# Side-chain requirements of a nanobody interface on a bacterial oxidoreductase

The surface covered by the nanobody consisted of neighbouring strands of a bacterial oxidoreductase, the loop joining them and the edge of another loop. It presented exposed hydrophobic side chains alongside acidic and basic ones.

Target sequence: MLGEGLAGSTGPEEHGALSGGPRHGRPEATNREATMATTHVDLRSMPGTQAATGWAGGHTVTVDRAVGVAGGAGLGFNGGQLLALAIGGCFCNDLHYTAHAMGVILTEVSVSVEVDFIGDPLMATGARLTAQVSALPRDVDIEDLINQAFAVSTVGNSLRRGVHVELAAA

Starting nanobody sequence: QVQLQESGGGLVEAGGSLRLSCLGSGLISSFKLVGWFRQAPGKEREFVASIRTSDGGANYADSVKGRFTISRDNAKNTVYLQMSSLKPEDTAVYYCAGVKTMYNQVWGQGTQVTVSS

Co-folded model of the target and the binder:
């Protein structure tokens, strides 16, 4: 469940819709249109390194391997760290979505994620998430809030059910 | 360097049980994670179960949940895989693996489990 609100919202290109004078077009995003079903990320090599920059809209991360691991220089997250970050980041947002639905304000959120990796090829075999959360009003059942957020967490639920991944033809 | 040796494989009828053992030549607690994998002829090696040495937390492949149990006995320096309600699909060579770091794993040589119907 992504509560990002608005989908699709770039103002459409309309043939002949623009008039001379001040800009009249506005992006016409609505909350329902903002719920596009597909998330897109691109990665490109950083020149002079074996690292890559990943892009999602206006956000970036750097990906690499640890220093000395198959030519890695430690310039960014490795894949296992990104998986842990996806689990934890989604959950951080789910805590706020849950709090918003309950009329509650979170004053502190701290999340830790551990992911176990074993095998050849190496694969994730389990993950453990812990959270410390403070909220107002102070009589909120924090444990219940955490459990509700965990139950609806998109990344967590996707991993529990399994996600098909394939290499497509270029 | 700690080495791992599997034992306890054999021939068993469908519905039966076996217990596999993974014995370390040194302390198994030196691994952060110990796991079992299996490989059937012509198939890729697949994850079966794992146990964290720090707290005993276990994870299982969906295909074995409720039928297999991984456990550790520190006094015997051994990790066990108790297999119950065995099916012909469980026929495979079973491997024990221990993880020191993500990129430093130790593997045993495997033990054959054959489930007949």
């Amino acid at each position: 469940m992504l509560g990002e609100g608005l989908a699709g919202s770039t103002g459409p290109e309309e043939h002949g819709a623009l008039s001379g004078g001040p800009r009249h077009g506005r992006p016409e995003a609505t909350n329902r249109e903002a719920t596009m079903a597909t998330t897109h990320v691109d990665l490109r090599s950083m020149p002079g390194t074996q690292a890559a920059t990943g892009w999602a809209g206006g956000h970036t991360v750097t990906v690499d391997r640890a220093v000395g691991v198959a030519g890695g220089a430690g310039l960014g997250f490795n894949g296992g760290q990104l998986l842990a970050l996806a689990i934890g980041g989604c959950f951080c947002n789910d805590l706020h979505y849950t709090a918003h639905a309950m009329g509650v304000i979170l004053t502190e959120v701290s999340v830790s994620v551990e992911v176990d990796f074993i095998g050849d090829p190496l694969m994730a075999t389990g993950a453990r998430l812990t959270a410390q959360v403070s909220a107002l009003p102070r009589d909120v059942d924090i444990e219940d809030l955490i459990n509700q957020a965990f139950a609806v967490s998109t990344v967590g639920n996707s991993l529990r059910r399994g996600v098909h991944v394939e290499l497509a033809a270029a | 360097q700690v080495q791992l040796q599997e034992s306890g494989g054999g021939l068993v009828e469908a519905g039966g049980s076996l217990r596999l053992s993974c014995l370390g030549s040194g302390l198994i607690s030196s691994f952060k994670l110990v796991g079992w994998f299996r490989q059937a002829p012509g198939k890729e090696r697949e994850f079966v179960a794992s146990i964290r040495t720090s707290d005993g937390g276990a994870n299982y492949a969906d295909s074995v949940k409720g039928r297999f149990t991984i456990s550790r006995d520190n006094a015997k320096n051994t990790v066990y895989l108790q297999m119950s309600s065995l099916k012909p699909e469980d026929t495979a060579v079973y491997y024990c693996a221990g993880v020191k770091t993500m990129y430093n794993q130790v593997w045993g040589q495997g033990t054959q489990v054959t489930v007949s119907s």

Residues are numbered sequentially along each chain, not by an antibody scheme. All structures and all effects on binding were computed rather than measured.

In the starting complex, target I118 lay against binder L33 of CDR1, F37 and F47 of the framework, and V99 of CDR3. In the binder's CDR2, R52 formed a salt bridge with target D116, and N59 rested on target T125 and G126. Binder M102, Y103, Q105 and W107 lay mainly over the target's loops. Each design was made from, and compared with, the best sequence obtained up to that point, termed the working design. All changes were in the binder.

## 1. V99D+M102W

Against the starting sequence, V99D+M102W was predicted to bind far worse. In CDR3, V99 had rested on target I118 and M102 on target F117 and L122, whereas the variant could not be placed reliably. A carboxylate is costly to bury against hydrocarbon, and an indole needs more room than methionine, so either change could have been responsible. Neither was kept.

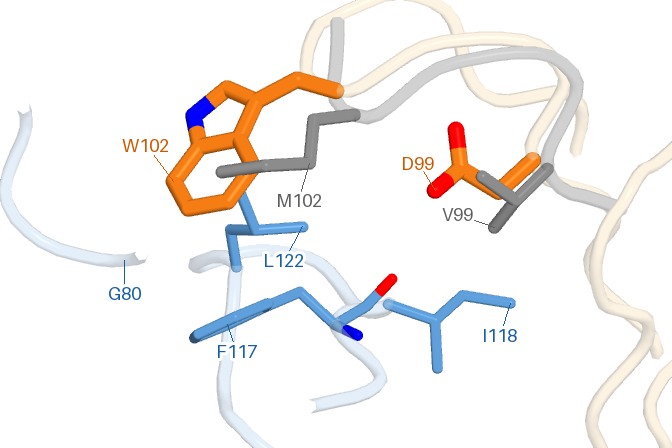
V99D+M102W near target F117, I118 and L122, with old side chains in gray, new ones in orange and target residues in blue. Each close-up shows one of several predicted models, with close polar atoms joined by dashes; the description keeps to bonds found in a majority of the models.

## 2. L33T+A97V

When L33T+A97V was examined, the prediction was reduced binding. Binder L33 had lain against target D116 and I118, while A97 in CDR3 only grazed that isoleucine. No dependable arrangement emerged for the variant, although a shorter, more polar threonine would plausibly cover the hydrophobic surface less well. The working design was unchanged.

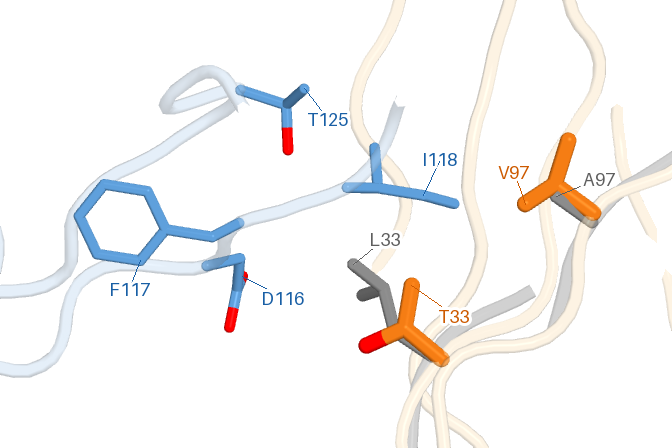
L33T+A97V beside target D116, F117, I118 and T125.

## 3. G35M+Q105H

According to the model, binding after G35M+Q105H fell far below that of the working design. G35 in CDR1 had lightly touched target I118, and Q105 in CDR3 had hydrogen-bonded to the backbone of target G119. The variant's position was uncertain. Methionine may have crowded a site that previously held no side chain, or histidine may have missed the backbone partner. Both were discarded.

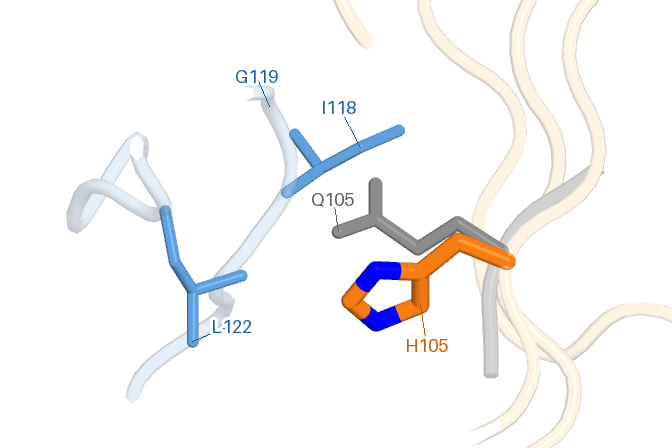
Q105H superimposed on the working design's pose, near target I118, G119 and L122.

## 4. R52E+Q105Y

The predicted grip of the R52E+Q105Y variant loosened greatly. Binder R52 had paired with target D116 while lying close to the like charge of target R128. Glutamate might have suited that arginine but would be expected to repel the aspartate, and tyrosine removed the amide that had bonded to target G119. No reliable complex was obtained, and the pair was dropped.

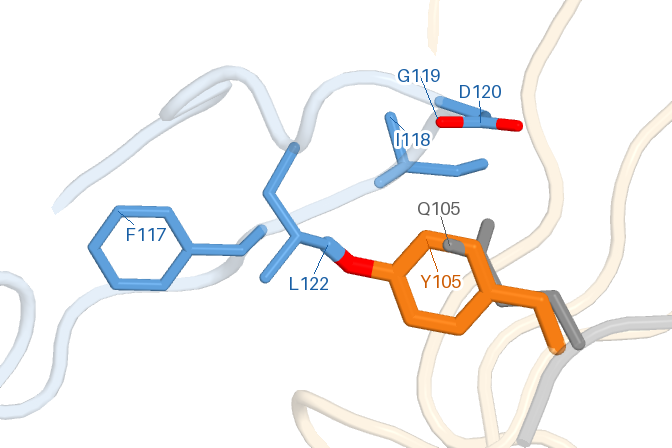
Q105Y beside target F117, I118, G119, D120 and L122.

## 5. R52M+V99I

Relative to the working design, R52M+V99I was computed to be much worse. Methionine preserved a long side chain in CDR2 but could not form the salt bridge to target D116, while isoleucine slightly enlarged the residue facing target I118. The lost charge seemed the likelier cause, though the variant had no trustworthy placement and neither change was tested alone. Neither was retained.

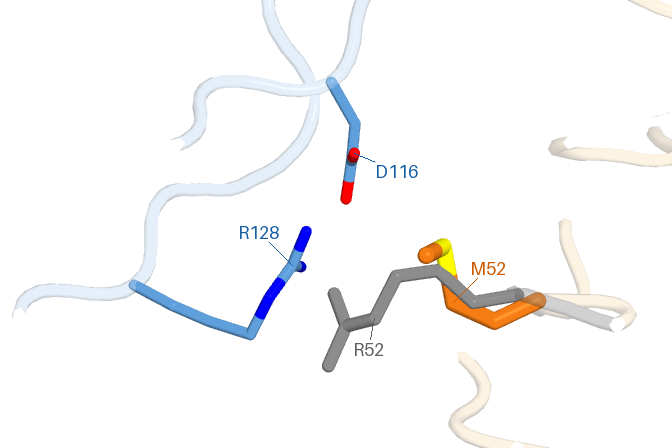
R52M next to target D116 and R128.

## 6. V34I+M102A

For V34I+M102A, the predicted effect on binding was negligible. Position 34 in CDR1 brushed target I118 with either side chain. Alanine at 102 gave up methionine's packing against target F117 and L122, keeping only marginal contact with the latter. That packing thus appeared dispensable, unless V34I compensated for it. The working design stayed as it was.

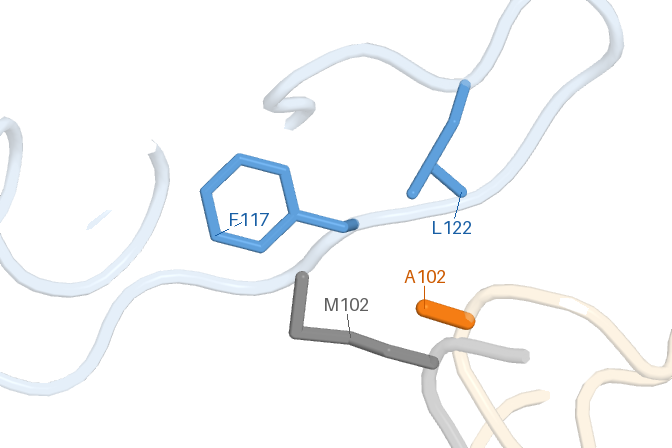
M102A opposite target F117 and L122.

## 7. G35V+S50Y

Modelled binding after G35V+S50Y moved steeply downward. Binder G35 and S50 had been just within reach of target I118 and T125, respectively, and no convincing bound geometry was found once both were enlarged. Their small size may have allowed the nanobody to approach the strands closely. The changes were not carried forward.

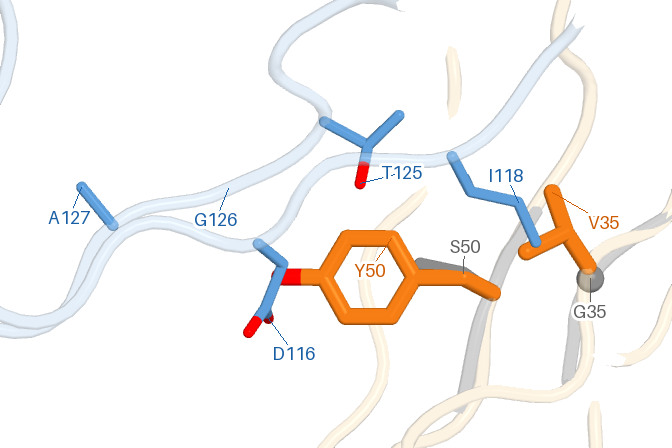
G35V+S50Y overlaid on the working design's pose, with target D116, I118, T125, G126 and A127.

## 8. R52Y+Y103R

The R52Y+Y103R variant was predicted to hold the target far more loosely. Tyrosine at 52 offered no positive charge to target D116, and arginine at 103 replaced the CDR3 ring that had rested on target V69. Either substitution was a plausible mismatch, but the new contacts could not be established. The pair was set aside.

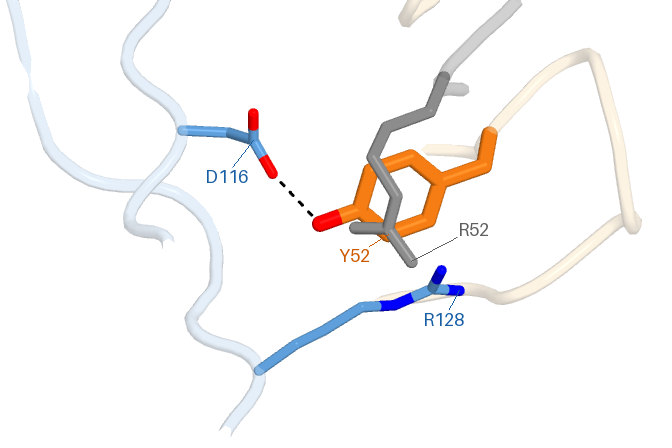
R52Y near target D116 and R128.

## 9. A58T+V99L

Compared with the working design, A58T+V99L was predicted to be about equivalent. Position 58 in CDR2 made no persistent target contact before or after, and leucine at 99 met target I118 as valine had. This suggested that the site tolerated some variation in aliphatic shape. The starting sequence remained the working design.

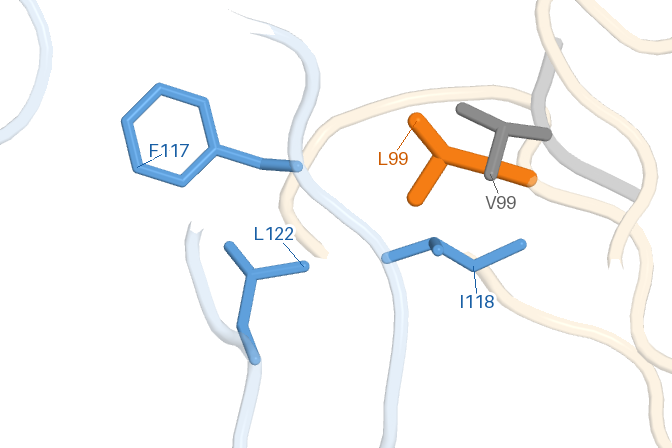
V99L beside target F117, I118 and L122.

## 10. R52D+D55W

Evaluation of R52D+D55W gave a prediction of greatly reduced binding. Aspartate at 52 put an acid where arginine had paired with target D116, presumably exchanging attraction for repulsion. D55, also in CDR2, had lacked a stable target contact, but with no credible structure for the variant, harm from tryptophan could not be excluded. Both changes were rejected.

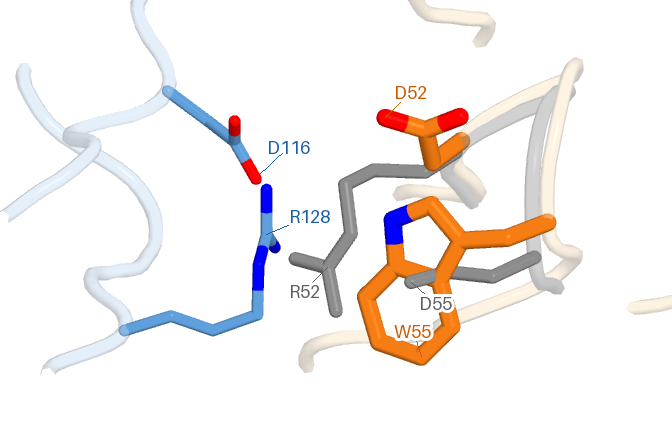
R52D+D55W with target D116 and R128.

## 11. G35F+A97I

In the model, G35F+A97I sent binding sharply downward. Both original residues were small and only skimmed target I118, and the variant adopted no well-defined pose. Added hydrophobic bulk may have obstructed the space that the target's isoleucine occupied. The working design was retained.

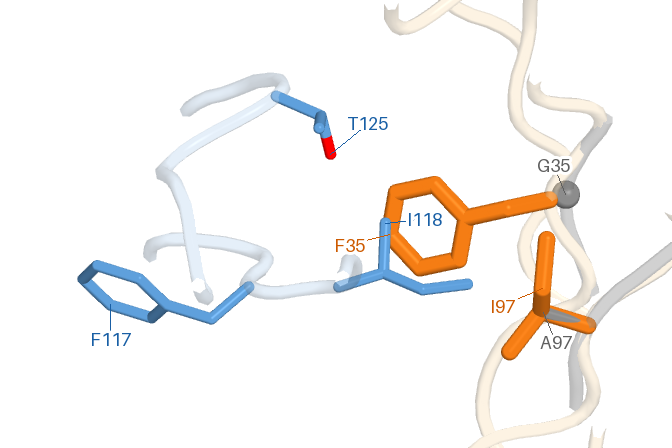
G35F+A97I laid onto the working design's pose, near target F117, I118 and T125.

## 12. L33R+R52Q

The computed hold of L33R+R52Q on the target weakened greatly. Glutamine at 52 could not maintain the salt bridge to target D116, and arginine replaced a leucine that had packed on target D116 and I118. The binding geometry was unresolved, but a positive charge in CDR1 apparently did not substitute for the one removed from CDR2. Neither change was adopted.

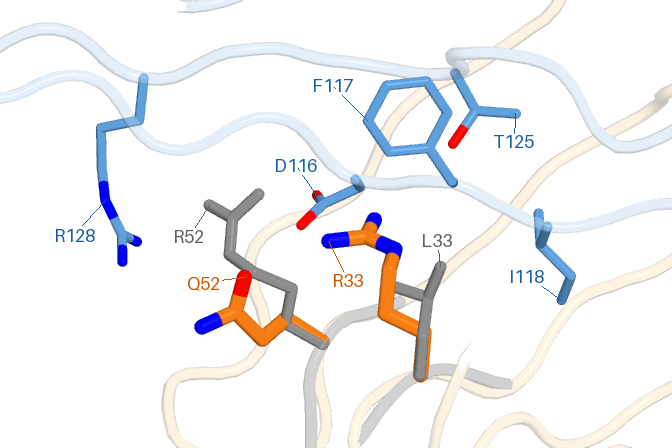
L33R+R52Q superimposed on the working design's pose, with target D116, I118 and R128.

## 13. R52K+V99A

Set against the working design, R52K+V99A was predicted to bind better. Lysine kept the salt bridge to target D116 and added one to target E114, although it remained near the positive charge of target R128. Alanine still packed on target I118, and framework W107 gained contact with target D120. The broader charge pairing was a plausible explanation, but the smaller residue at 99 might also have let the binder settle differently. This variant became the working design.

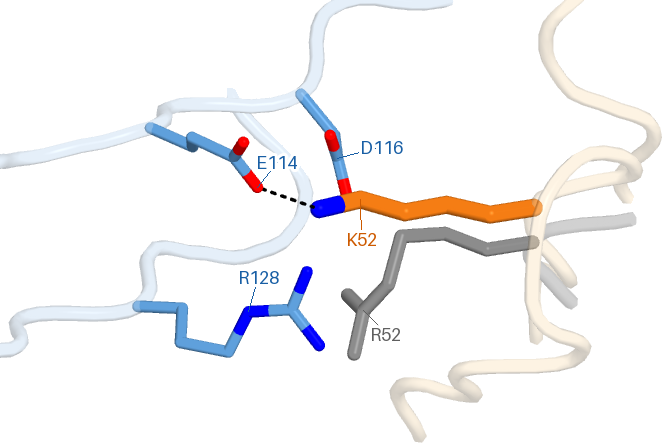
R52K among target E114, D116 and R128.

## 14. S50D+G57W

The prediction for S50D+G57W was enhanced binding. In CDR2, aspartate at 50 hydrogen-bonded to target T125, which serine had scarcely reached. Tryptophan at 57 spread over target G126, A127 and R128, where glycine had made no lasting contact, while binder N59 lost its contact with target G126. A broad indole is well suited to lying over small strand residues and alongside arginine, although its contribution could not be separated from that of the hydrogen bond. Both changes joined R52K+V99A in the working design.

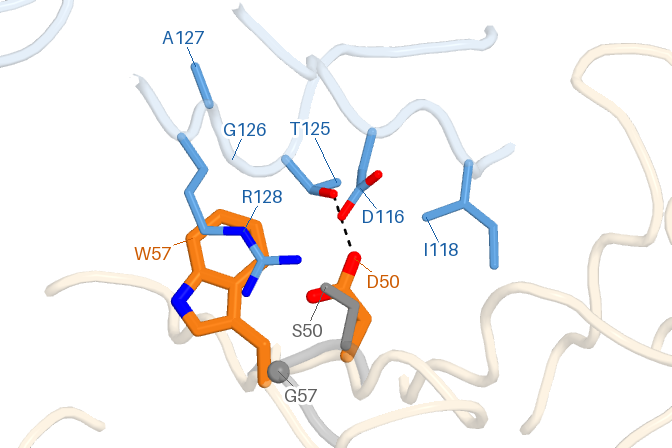
S50D+G57W alongside target T125, G126, A127 and R128.

## 15. L33Y+A99I

After L33Y+A99I, modelled binding dropped far below that of the new working design. Binder L33 and A99 had both contacted target I118, and the variant could not be positioned with confidence. Size at 99 alone was an incomplete explanation, since leucine had been tolerated there in design 9. The tyrosine ring, or isoleucine's particular shape, may have fitted poorly. The pair was discarded.

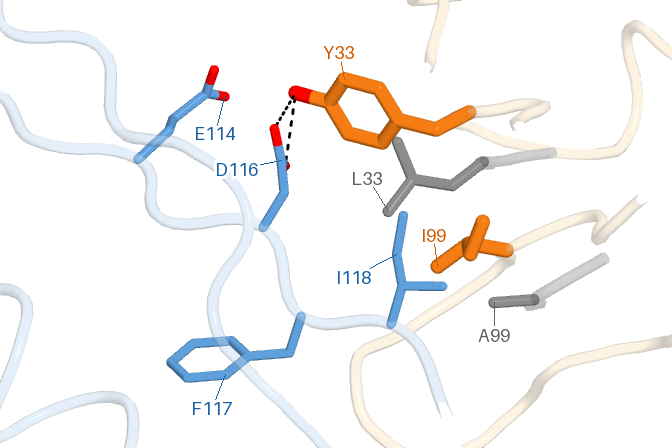
L33Y+A99I near target E114, D116, F117 and I118.

## 16. D50L+Q105W

The expected grip of D50L+Q105W slackened severely. Binder D50 had hydrogen-bonded to target T125, and Q105 to the backbone of target G119. No reliable complex was found with the larger, hydrophobic replacements, which may have left those polar groups without partners or crowded them. The working design was unaltered.

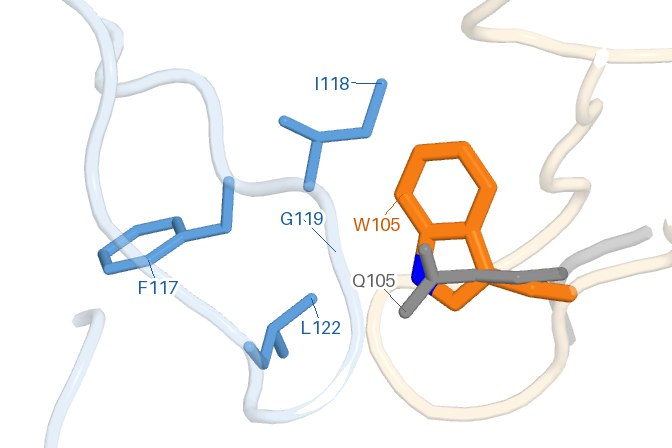
Q105W beside target F117, I118, G119 and L122.

## 17. W57Q+N59E

In comparison with the working design, W57Q+N59E was computed to be far worse. Glutamine at 57 packed on target R128 and hydrogen-bonded to it, but lacked tryptophan's contacts with target G126 and A127. Glutamate at 59 kept asparagine's contact with target T125 and also reached target G126. The hydrogen bond may have been poor compensation for the lost aromatic surface, or the added acid may have been unfavourable, perhaps through proximity to binder D50. Neither change was kept.

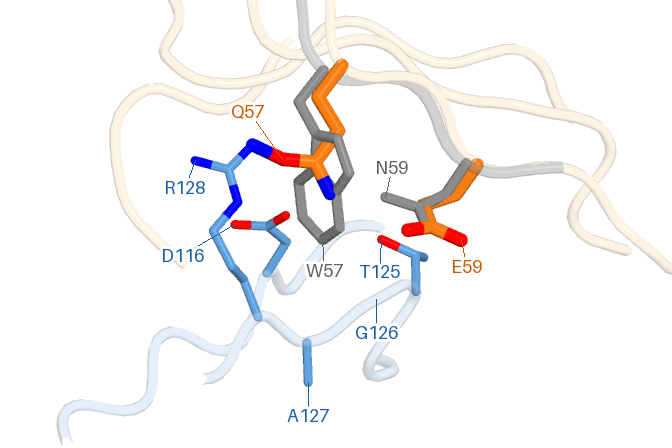
W57Q+N59E with target T125, G126, A127 and R128.

## 18. G35L+W57Y

On examination, G35L+W57Y was predicted to reduce binding greatly. Tyrosine preserved an aromatic ring where tryptophan had covered target G126 to R128, whereas leucine added bulk near target I118. The variant's placement was uncertain. Its outcome matched those of the other replacements of binder G35, although a cost from the smaller ring remained possible. The changes were dropped.

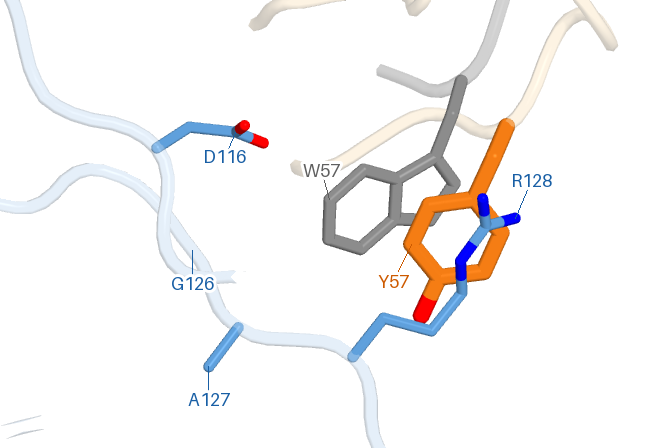
W57Y near target D116, G126, A127 and R128.

## The resulting design and the target's preferences

The best design overall was design 14, which carried S50D+R52K+G57W+V99A and was predicted to bind far better than the starting nanobody.

Final sequence: QVQLQESGGGLVEAGGSLRLSCLGSGLISSFKLVGWFRQAPGKEREFVADIKTSDGWANYADSVKGRFTISRDNAKNTVYLQMSSLKPEDTAVYYCAGAKTMYNQVWGQGTQVTVSS

Its interface was modelled with moderate confidence. In that complex, binder D55 also formed a salt bridge with target R128, and binder Y103 contacted target L122 as well as V69.

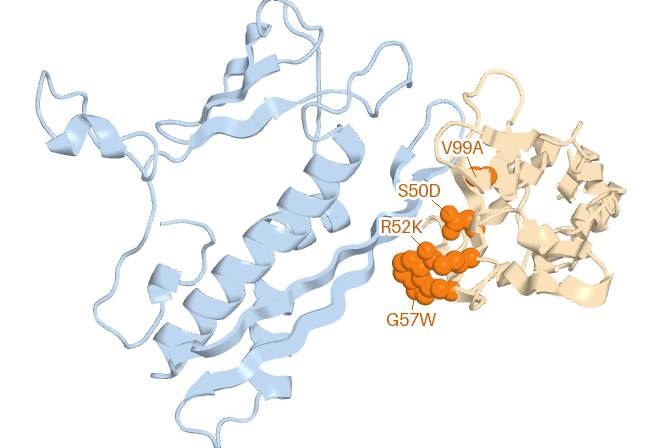
The whole final complex, with the target in pale blue, the binder in pale orange and the side chains of S50D+R52K+G57W+V99A as orange spheres.

The predictions favoured a hydrophobic but uncrowded setting for target I118, provided by binder L33, F37 and an aliphatic residue at 99, with G35 and A97 left small. Along the strands, they favoured lysine at 52 for target E114 and D116, aspartate at 50 for target T125, and tryptophan at 57 across target G126 to R128. At the target's loop, binder Q105 supplied a backbone hydrogen bond and W107 aromatic packing, whereas the long side chain of M102 appeared dispensable.

Because changes were made in pairs, these preferences for single positions remained inferences. The predictions argued most consistently against removing the positive charge at binder position 52 and against enlarging G35. They also disfavoured designs with polar, charged or aromatic replacements for L33, a ring in place of Q105, bulky residues at 50, branched ones at 97, an acid or isoleucine at 99, or glutamine or tyrosine in place of W57.